# Minibinder variants against cobalamin adenosyltransferase

The target is cobalamin adenosyltransferase from Pseudomonadota.

Target sequence: MASFTKHSIDAQTAQNAITAAAAKAKQLGHNMSIAICDEGGISKATLRMDGAAEATMNIAQDKANTCASFGQPTHALWDFIKNDPPLLHGFPACPRVIVFGGGYPIMEDGNLIGAIGVSGGHYSDDMEVARAGLAAIGAPVG

Starting binder sequence: SLEEVLDEAIERARHWNVSGEFESRLKELAKEFARNGEPSEESVIAFARAIRRLAEEYGRRTSVAAKKVFFAFAAYYKENRQ

Predicted starting complex, target first:
Amino acid sequence: MASFTKHSIDAQTAQNAITAAAAKAKQLGHNMSIAICDEGGISKATLRMDGAAEATMNIAQDKANTCASFGQPTHALWDFIKNDPPLLHGFPACPRVIVFGGGYPIMEDGNLIGAIGVSGGHYSDDMEVARAGLAAIGAPVG
Amino acid sequence: SLEEVLDEAIERARHWNVSGEFESRLKELAKEFARNGEPSEESVIAFARAIRRLAEEYGRRTSVAAKKVFFAFAAYYKENRQ
Repeated sequence: MASFTKHSIDAQTAQNAITAAAAKAKQLGHNMSIAICDEGGISKATLRMDGAAEATMNIAQDKANTCASFGQPTHALWDFIKNDPPLLHGFPACPRVIVFGGGYPIMEDGNLIGAIGVSGGHYSDDMEVARAGLAAIGAPVG
Repeated sequence: SLEEVLDEAIERARHWNVSGEFESRLKELAKEFARNGEPSEESVIAFARAIRRLAEEYGRRTSVAAKKVFFAFAAYYKENRQ
């Protein structure tokens, strides 16, 4: 028999993160999209707040996918590549890569169990919204 | 070595339910790029493009696995070209 155990964010936790993130976005005066994916980058839960532009949903999902792929917040990925032109050009050549803030991996006991992506404001506000979602579920805020 | 780094990354990436055929193709790609030793500016971009093509052939779930392998390549490049 060939199998293994993997850790994946459950649906209720994903929903709780979205609820908290949306509350933070409203507090900041923004209509945003929030996306949660599992550890394999597959969509788990999404919310496009009323008034959030259609494009923000795709961007939020890509931020989450980026974090599942690389295990890094999207702003940390920018810091990793910004001073190295081959990396600066190489990473965007990969599919669905976003290198500006608003994406965070969701970690539990050193395991990547999913990721959150937020889009709809300046990326510093997207980051605050994502961090509120992480804090609400007790995940490292990064 | 680059080959060892890429082999380890591929092993970890198979935990995301990738097909055996995709894994074999990814190993072949990794060997091709590792064969030349030290990665170069051109090889980073070429590897990223090759990873994109391979992921597109096998569907959306493989893109995450492919990108994890690319990240290992990129990290090795950065540590050995700084």

All structures and binding effects described here are computed, and however reasonable they look, none has been measured.

## Contacts around target Cys94 and Pro95

K67F, in helix 4 of the starting binder, gives a predicted loss. Binder Lys67 hydrogen-bonds to target Asn65, Ser69 and the backbone of Pro95, while lying against target Phe70 and Cys94. Phenylalanine cannot make these bonds, which may be why the variant has no reliably modelled complex. The starting design remains the template for further mutation.

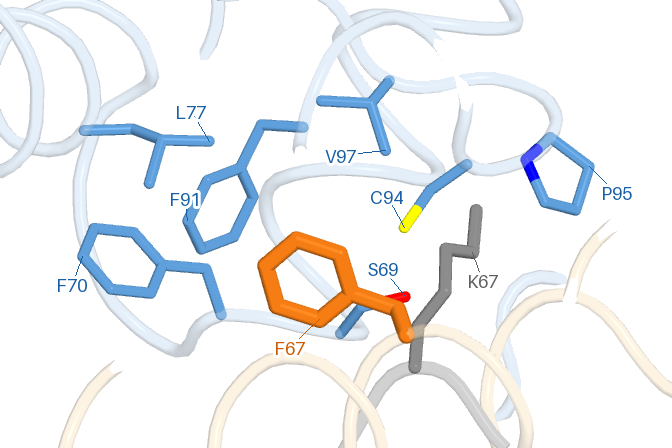
K67F is shown with the old side chain in gray, the new one in orange, and target residues including Ser69, Phe70 and Pro95 in blue. Each close-up shows one of several predicted models, with close polar atoms joined by dashes; the discussion ignores those that don't recur across predictions.

W16R/K67F is strongly disfavored by the calculation. Besides losing Lys67, the binder gives up Trp16 in helix 1, which rests on target Glu39 and Gly40 and bonds to the Glu39 backbone. The variant cannot be placed with confidence, but the larger loss suggests that arginine is a poor substitute for the broad indole ring.

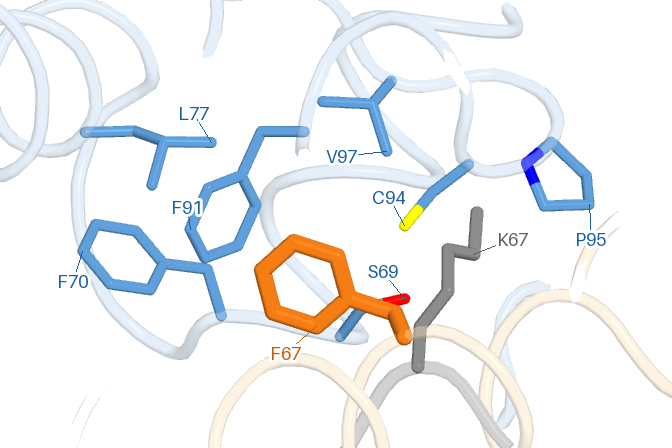
K67F appears among target Ser69, Phe70, Cys94 and Pro95.

With R52K/K67R, computed binding goes down sharply. In the template, Arg52 of helix 3 hydrogen-bonds to the backbone of target Ala93 and Cys94 and leans on Pro95. Both mutations keep the positive charge, yet no dependable binding mode emerges, so side-chain length and bonding geometry probably matter at one or both sites.

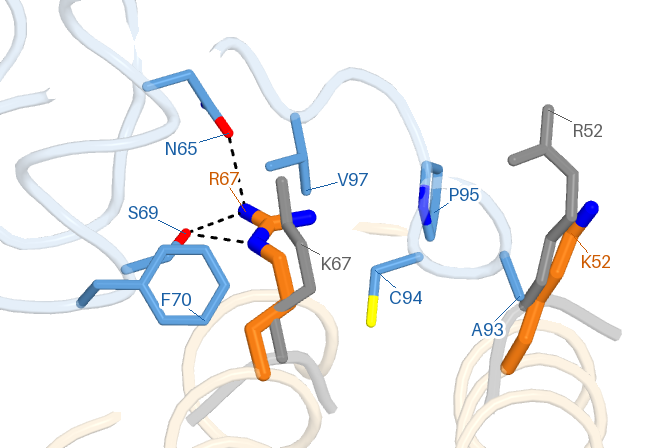
R52K/K67R is drawn with target Asn65, Ser69, Ala93, Cys94 and Pro95.

F70Y, in binder helix 4, brings a large predicted gain. The ring sits against target Gly90, Phe91 and Cys94 both before and after, and binder Val44 picks up a contact with target Leu87. Tyrosine preserves the aromatic packing, but no hydrogen bond to the target is seen for its hydroxyl, so the contacts do not fully explain the gain. This variant becomes the template.

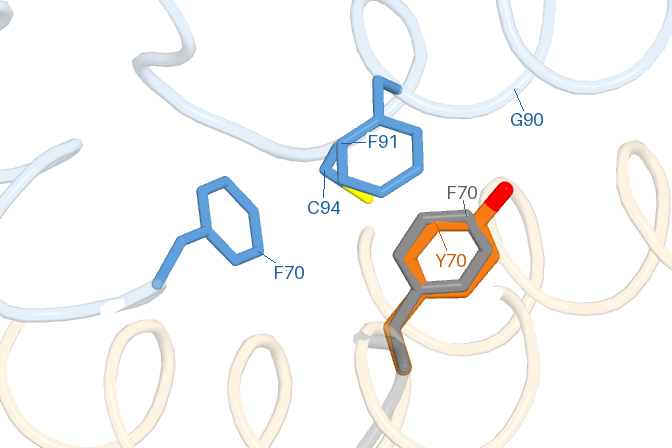
Binder mutation F70Y is shown beside target Phe70, Gly90, Phe91 and Cys94.

H15F/R61Y/Y70T is much less likely to bind, by the model. Template residues His15 and Arg61 touch target Phe4 and Ile42, respectively, but the variant's placement is uncertain. Threonine is probably too short to cover the surface under binder Tyr70, though the other mutations may also contribute.

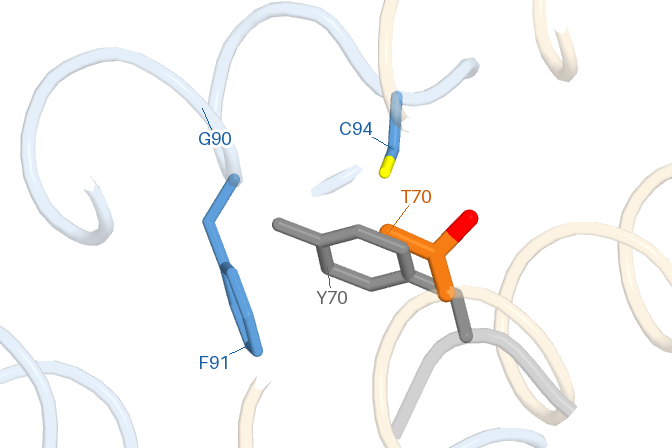
Y70T is shown with target Gly90, Phe91 and Cys94.

## The contact face of binder helices 3 and 4

A74D produces a large predicted loss. Binder Ala74, in helix 4, lies against target Phe91. The variant yields no trustworthy complex, plausibly because a carboxylate would have to shed water to occupy this nonpolar site.

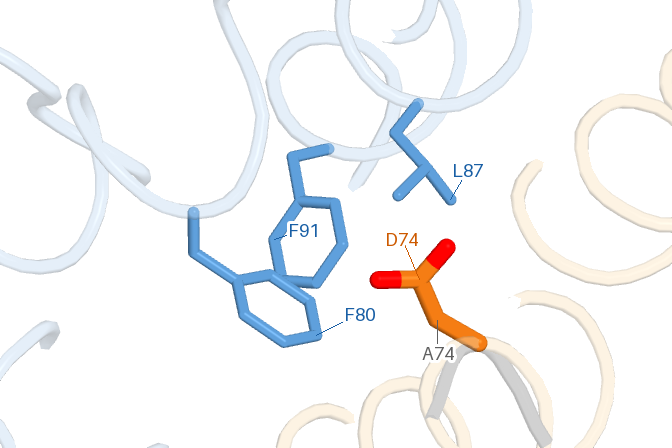
A74D is overlaid on the template's pose, near target Phe80, Leu87 and Phe91.

Computed binding goes up with V44P/A55V, both in helix 3. Binder Pro44 keeps the valine's contacts with target Pro86 and Leu87, and sits near the helix start, where proline is generally tolerated. Binder Val55 settles against target Pro95, which alanine only grazed, while binder Val64 loses contact with target Ser69. Fuller nonpolar packing or a stiffer helix start could explain the result, but neither mutation is tested alone. Both enter the template.

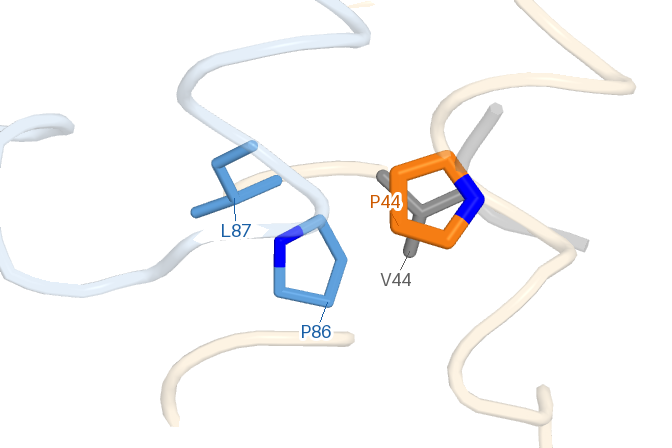
V44P is drawn next to target Pro86 and Leu87.

The calculation strongly disfavors E41R/F71T/Y77F. Binder loop residue 41 still meets target Pro86, and residue 77 in helix 4 still meets Pro86 and Leu87. However, binder Phe71 spans target Phe70, Phe80 and Phe91, whereas Thr71 reaches only the first. Withdrawal from this aromatic cluster is the likeliest cause, although it is not isolated.

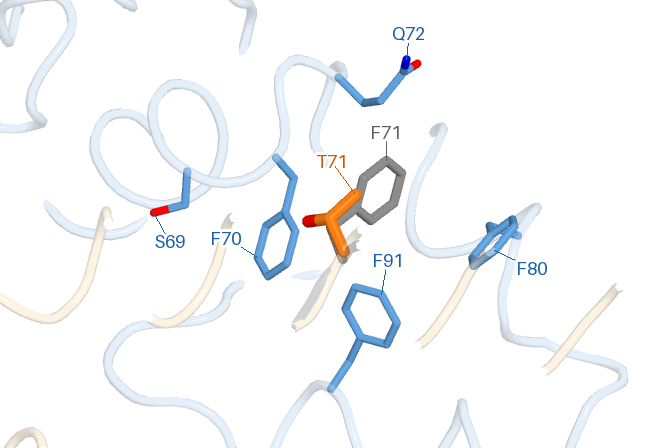
F71T is shown with target residues including Phe70, Phe80 and Phe91.

A large predicted loss follows from A48I/R81K. Binder Lys81 retains the salt bridge that arginine makes from its loop to target Asp84. In helix 3, Ala48 fits against target Gly90 and Ala93, but Ile48 meets Ala93 and Cys94 instead, and binder Val55 comes off target Pro95. The branched side chain may be too bulky for so close an approach.

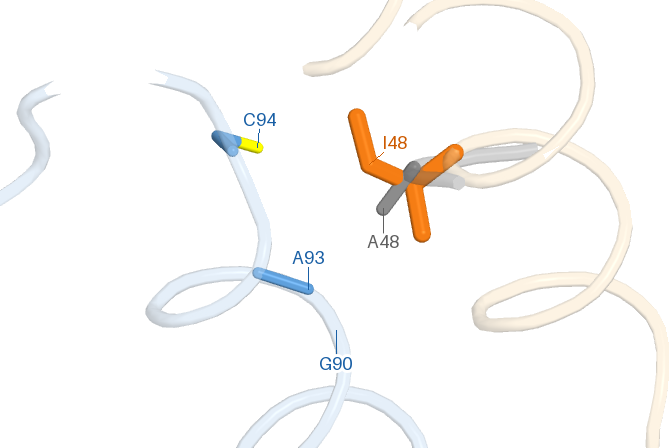
A48I appears beside target Gly90, Ala93 and Cys94.

V64P makes the design far less likely to bind, by the model. Binder Val64 rests on target Gly40, and the variant has no well-defined position on the target. Proline lacks a backbone amide hydrogen and may distort helix 4 one turn before Lys67.

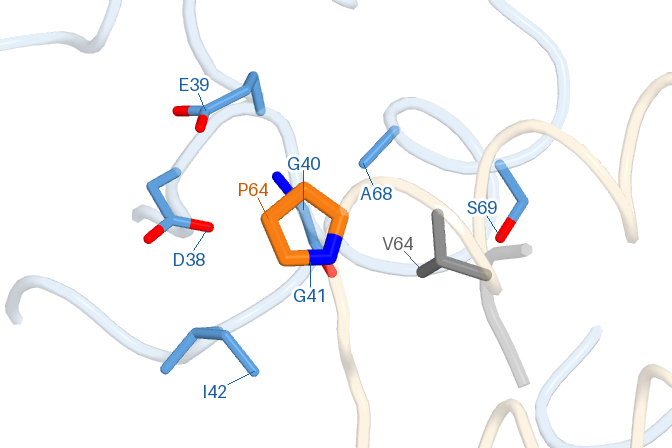
V64P is overlaid on the template's pose, with target Glu39, Gly40, Gly41 and Ser69.

For H15V/I45L/A74L, computed binding goes down steeply. Binder Val15 still touches target Phe4, while residue 45 in helix 3 shifts from target His89 to Gly90. Binder Leu74 reaches target Phe80 and Leu87 as well as Phe91. Binder Lys68 also gains a bond to the target Ser69 backbone, and binder Phe71 a contact with target Leu77. These additions do not explain the loss, which might reflect crowding at position 74 or the departure from His89.

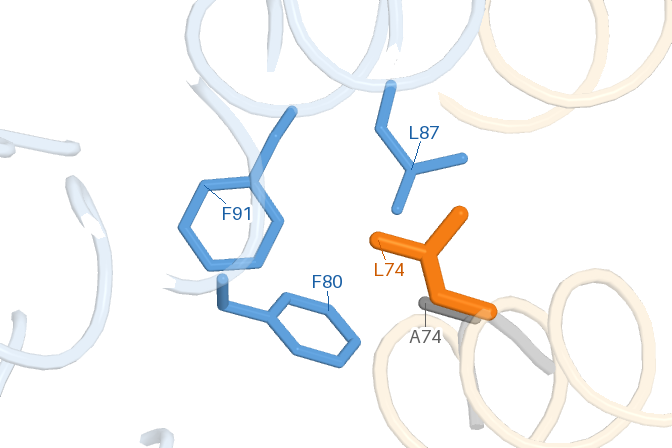
A74L is drawn among target Phe80, Leu87 and Phe91.

H15V/P44K/Y70N is heavily disfavored by the calculation. No reliable complex is available to show the new contacts. The variant removes the binder's aromatic ring from target Gly90, Phe91 and Cys94 and puts a charge at the position facing nonpolar Pro86 and Leu87, and either change could be costly.

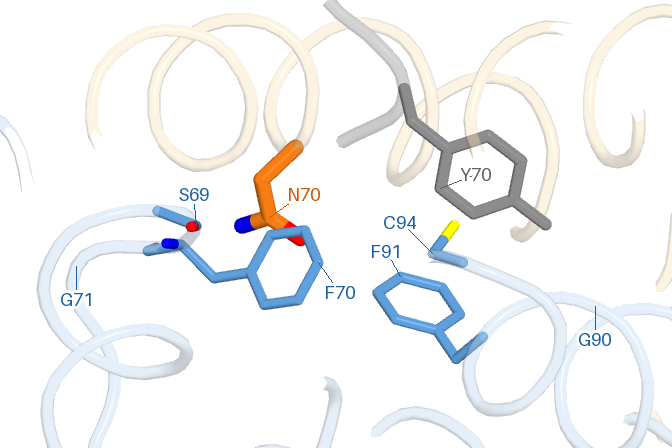
Y70N is overlaid on the template's pose, near target Gly90, Phe91 and Cys94.

## The rim of the interface

E41K leaves computed binding about the same. Binder Glu41 lies against target Pro86, which lysine only brushes. Neither this loop contact nor the sign of the charge seems to matter much, and the template keeps glutamate.

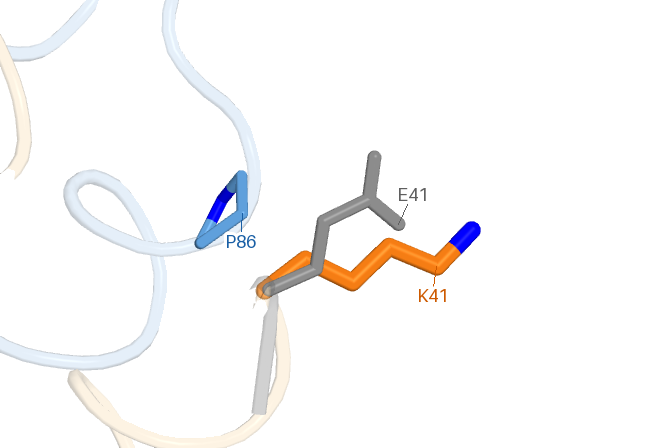
E41K is shown beside target Pro86.

R60N is neither favored nor disfavored by the calculation. This helix 4 position makes no persistent target contact with either side chain, which fits the neutral result. The template is unchanged.

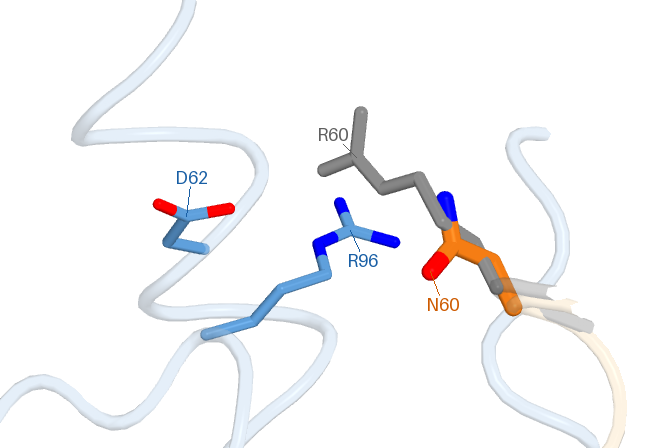
R60N is drawn with target Asp62 and Arg96.

I10V/P44V/K68S gives a predicted loss. Binder residue 10, in helix 1, has no lasting target contact before or after. Binder Val44 keeps the contacts with target Pro86 and Leu87, and Val64 regains target Ser69. Binder Lys68 bonds to the backbone of target Ala68 and lies on Ser69, whereas the shorter serine loses the bond and hardly reaches Ser69. That change, or the removal of proline, may account for the result.

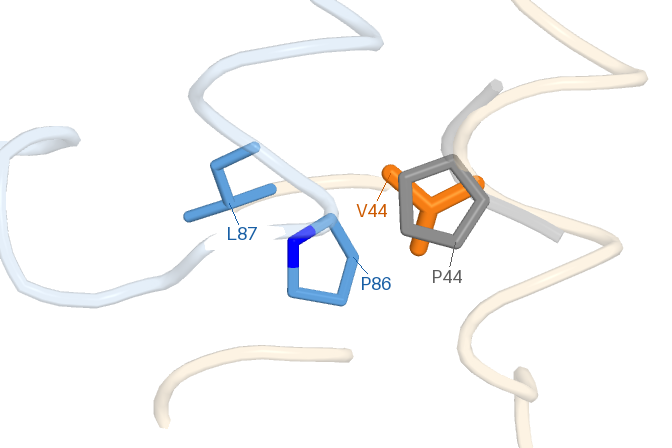
P44V appears next to target Pro86 and Leu87.

## Binder helix 4 and the target's aromatic patch

H15R/K67R/Y70F is much less likely to bind, by the model. All three positions keep their target partners, including the hydrogen bonds from residue 67, and binder Lys68 adds a bond to the target Ser69 backbone. The contacts therefore offer no explanation, but Y70F reverses a mutation that was strongly favored by itself and probably contributes.

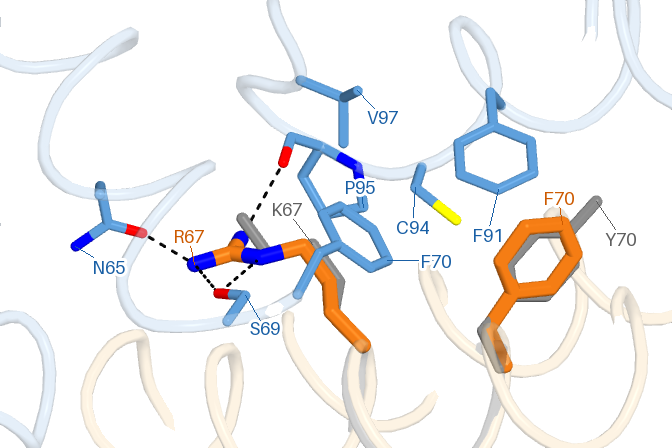
K67R/Y70F is shown with target Asn65, Ser69, Phe91, Cys94 and Pro95.

Computed binding goes far down with V64F/K67Y. The variant cannot be positioned reliably. Tyrosine is unlikely to reproduce the bonds from binder Lys67 to target Asn65, Ser69 and Pro95, and phenylalanine may be too large for the valine's place against target Gly40.

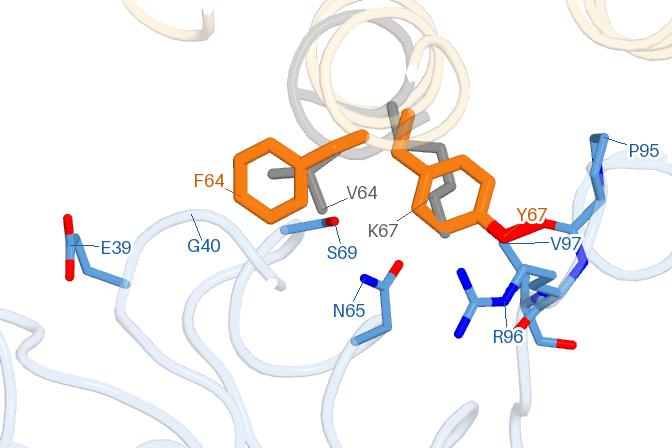
V64F/K67Y is drawn with target Gly40, Asn65, Ser69 and Pro95.

S43D/R60L/F71W is favored by the calculation. Binder positions 43 and 60 have no stable target contacts in either form. Binder Trp71 retains target Phe70, Phe80 and Phe91 and extends to Gln72 and Leu77. The larger ring plausibly fills this mostly hydrophobic patch better, although its effect is not separated from the other two mutations. All three are carried into the template.

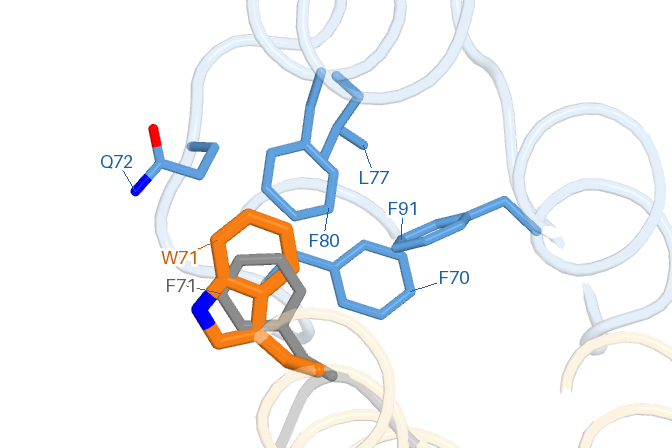
F71W is shown among target Phe70, Gln72, Leu77, Phe80 and Phe91.

Y70L/A75G/Y77D results in a large predicted loss. In the template, Tyr70 covers target Gly90, Phe91 and Cys94, Ala75 skims target Phe80, and Tyr77 lies on target Pro86 and Leu87. The variant's own contacts are uncertain. Losing two rings, bringing a charge to a nonpolar surface and loosening helix 4 with glycine could each play a part.

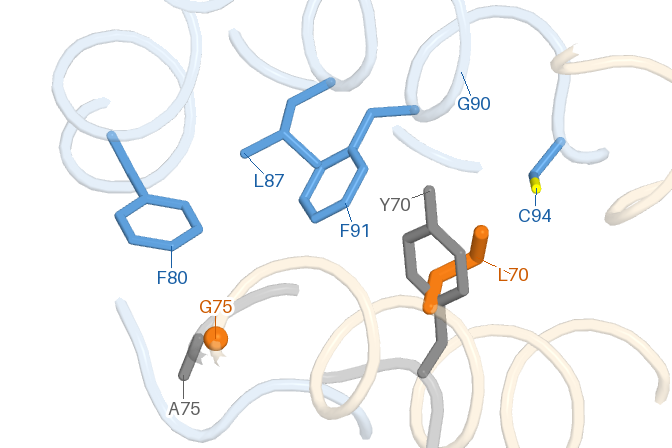
Y70L/A75G appears with target Phe80, Leu87, Gly90, Phe91 and Cys94.

## The interface as a whole

The best design carries S43D/V44P/A55V/R60L/F70Y/F71W. Its interface is predicted with confidence, and by the model it is far more likely to bind than the starting design.

Final binder sequence: SLEEVLDEAIERARHWNVSGEFESRLKELAKEFARNGEPSEEDPIAFARAIRRLVEEYGLRTSVAAKKVYWAFAAYYKENRQ

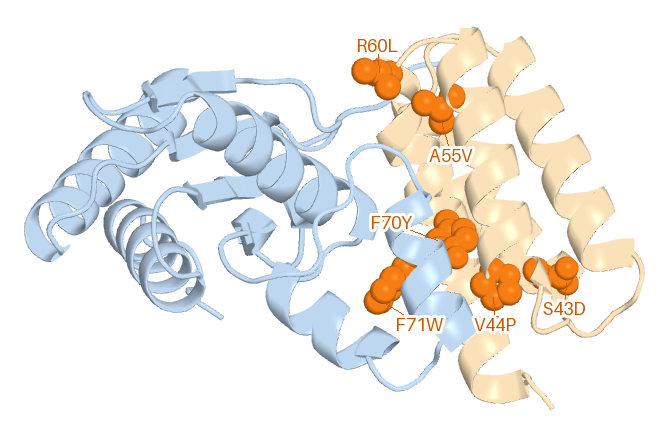
The final complex is shown with the target in pale blue, the binder in pale orange, and side chains that differ from the start as orange spheres.

The predictions favor a binder whose helix 4 combines aromatic packing with a polar anchor. Tyrosine at 70, against target Gly90, Phe91 and Cys94, has the clearest support. A large aromatic at 71, tryptophan in the best design, suits the cluster of target Phe70, Phe80 and Phe91. Lysine at 67 bonds to target Asn65, Ser69 and Pro95, and every variant replacing it is disfavored.

Around this core, with evidence only from combined mutations, the favored binder sets Pro44 and Tyr77 against target Pro86 and Leu87, Val55 against Pro95, and Trp16 against Gly40. It also keeps Arg52 and Lys68 for hydrogen bonds to the target backbone, and small alanines at 48 and 74.

The calculations argue against aspartate at binder position 74, proline at 64 and aromatic rings at 67, and more tentatively against extra bulk at 48 or 74 and nonaromatic residues at 70 or 71. Binder positions 41 and 60 appear tolerant of the substitutions tried.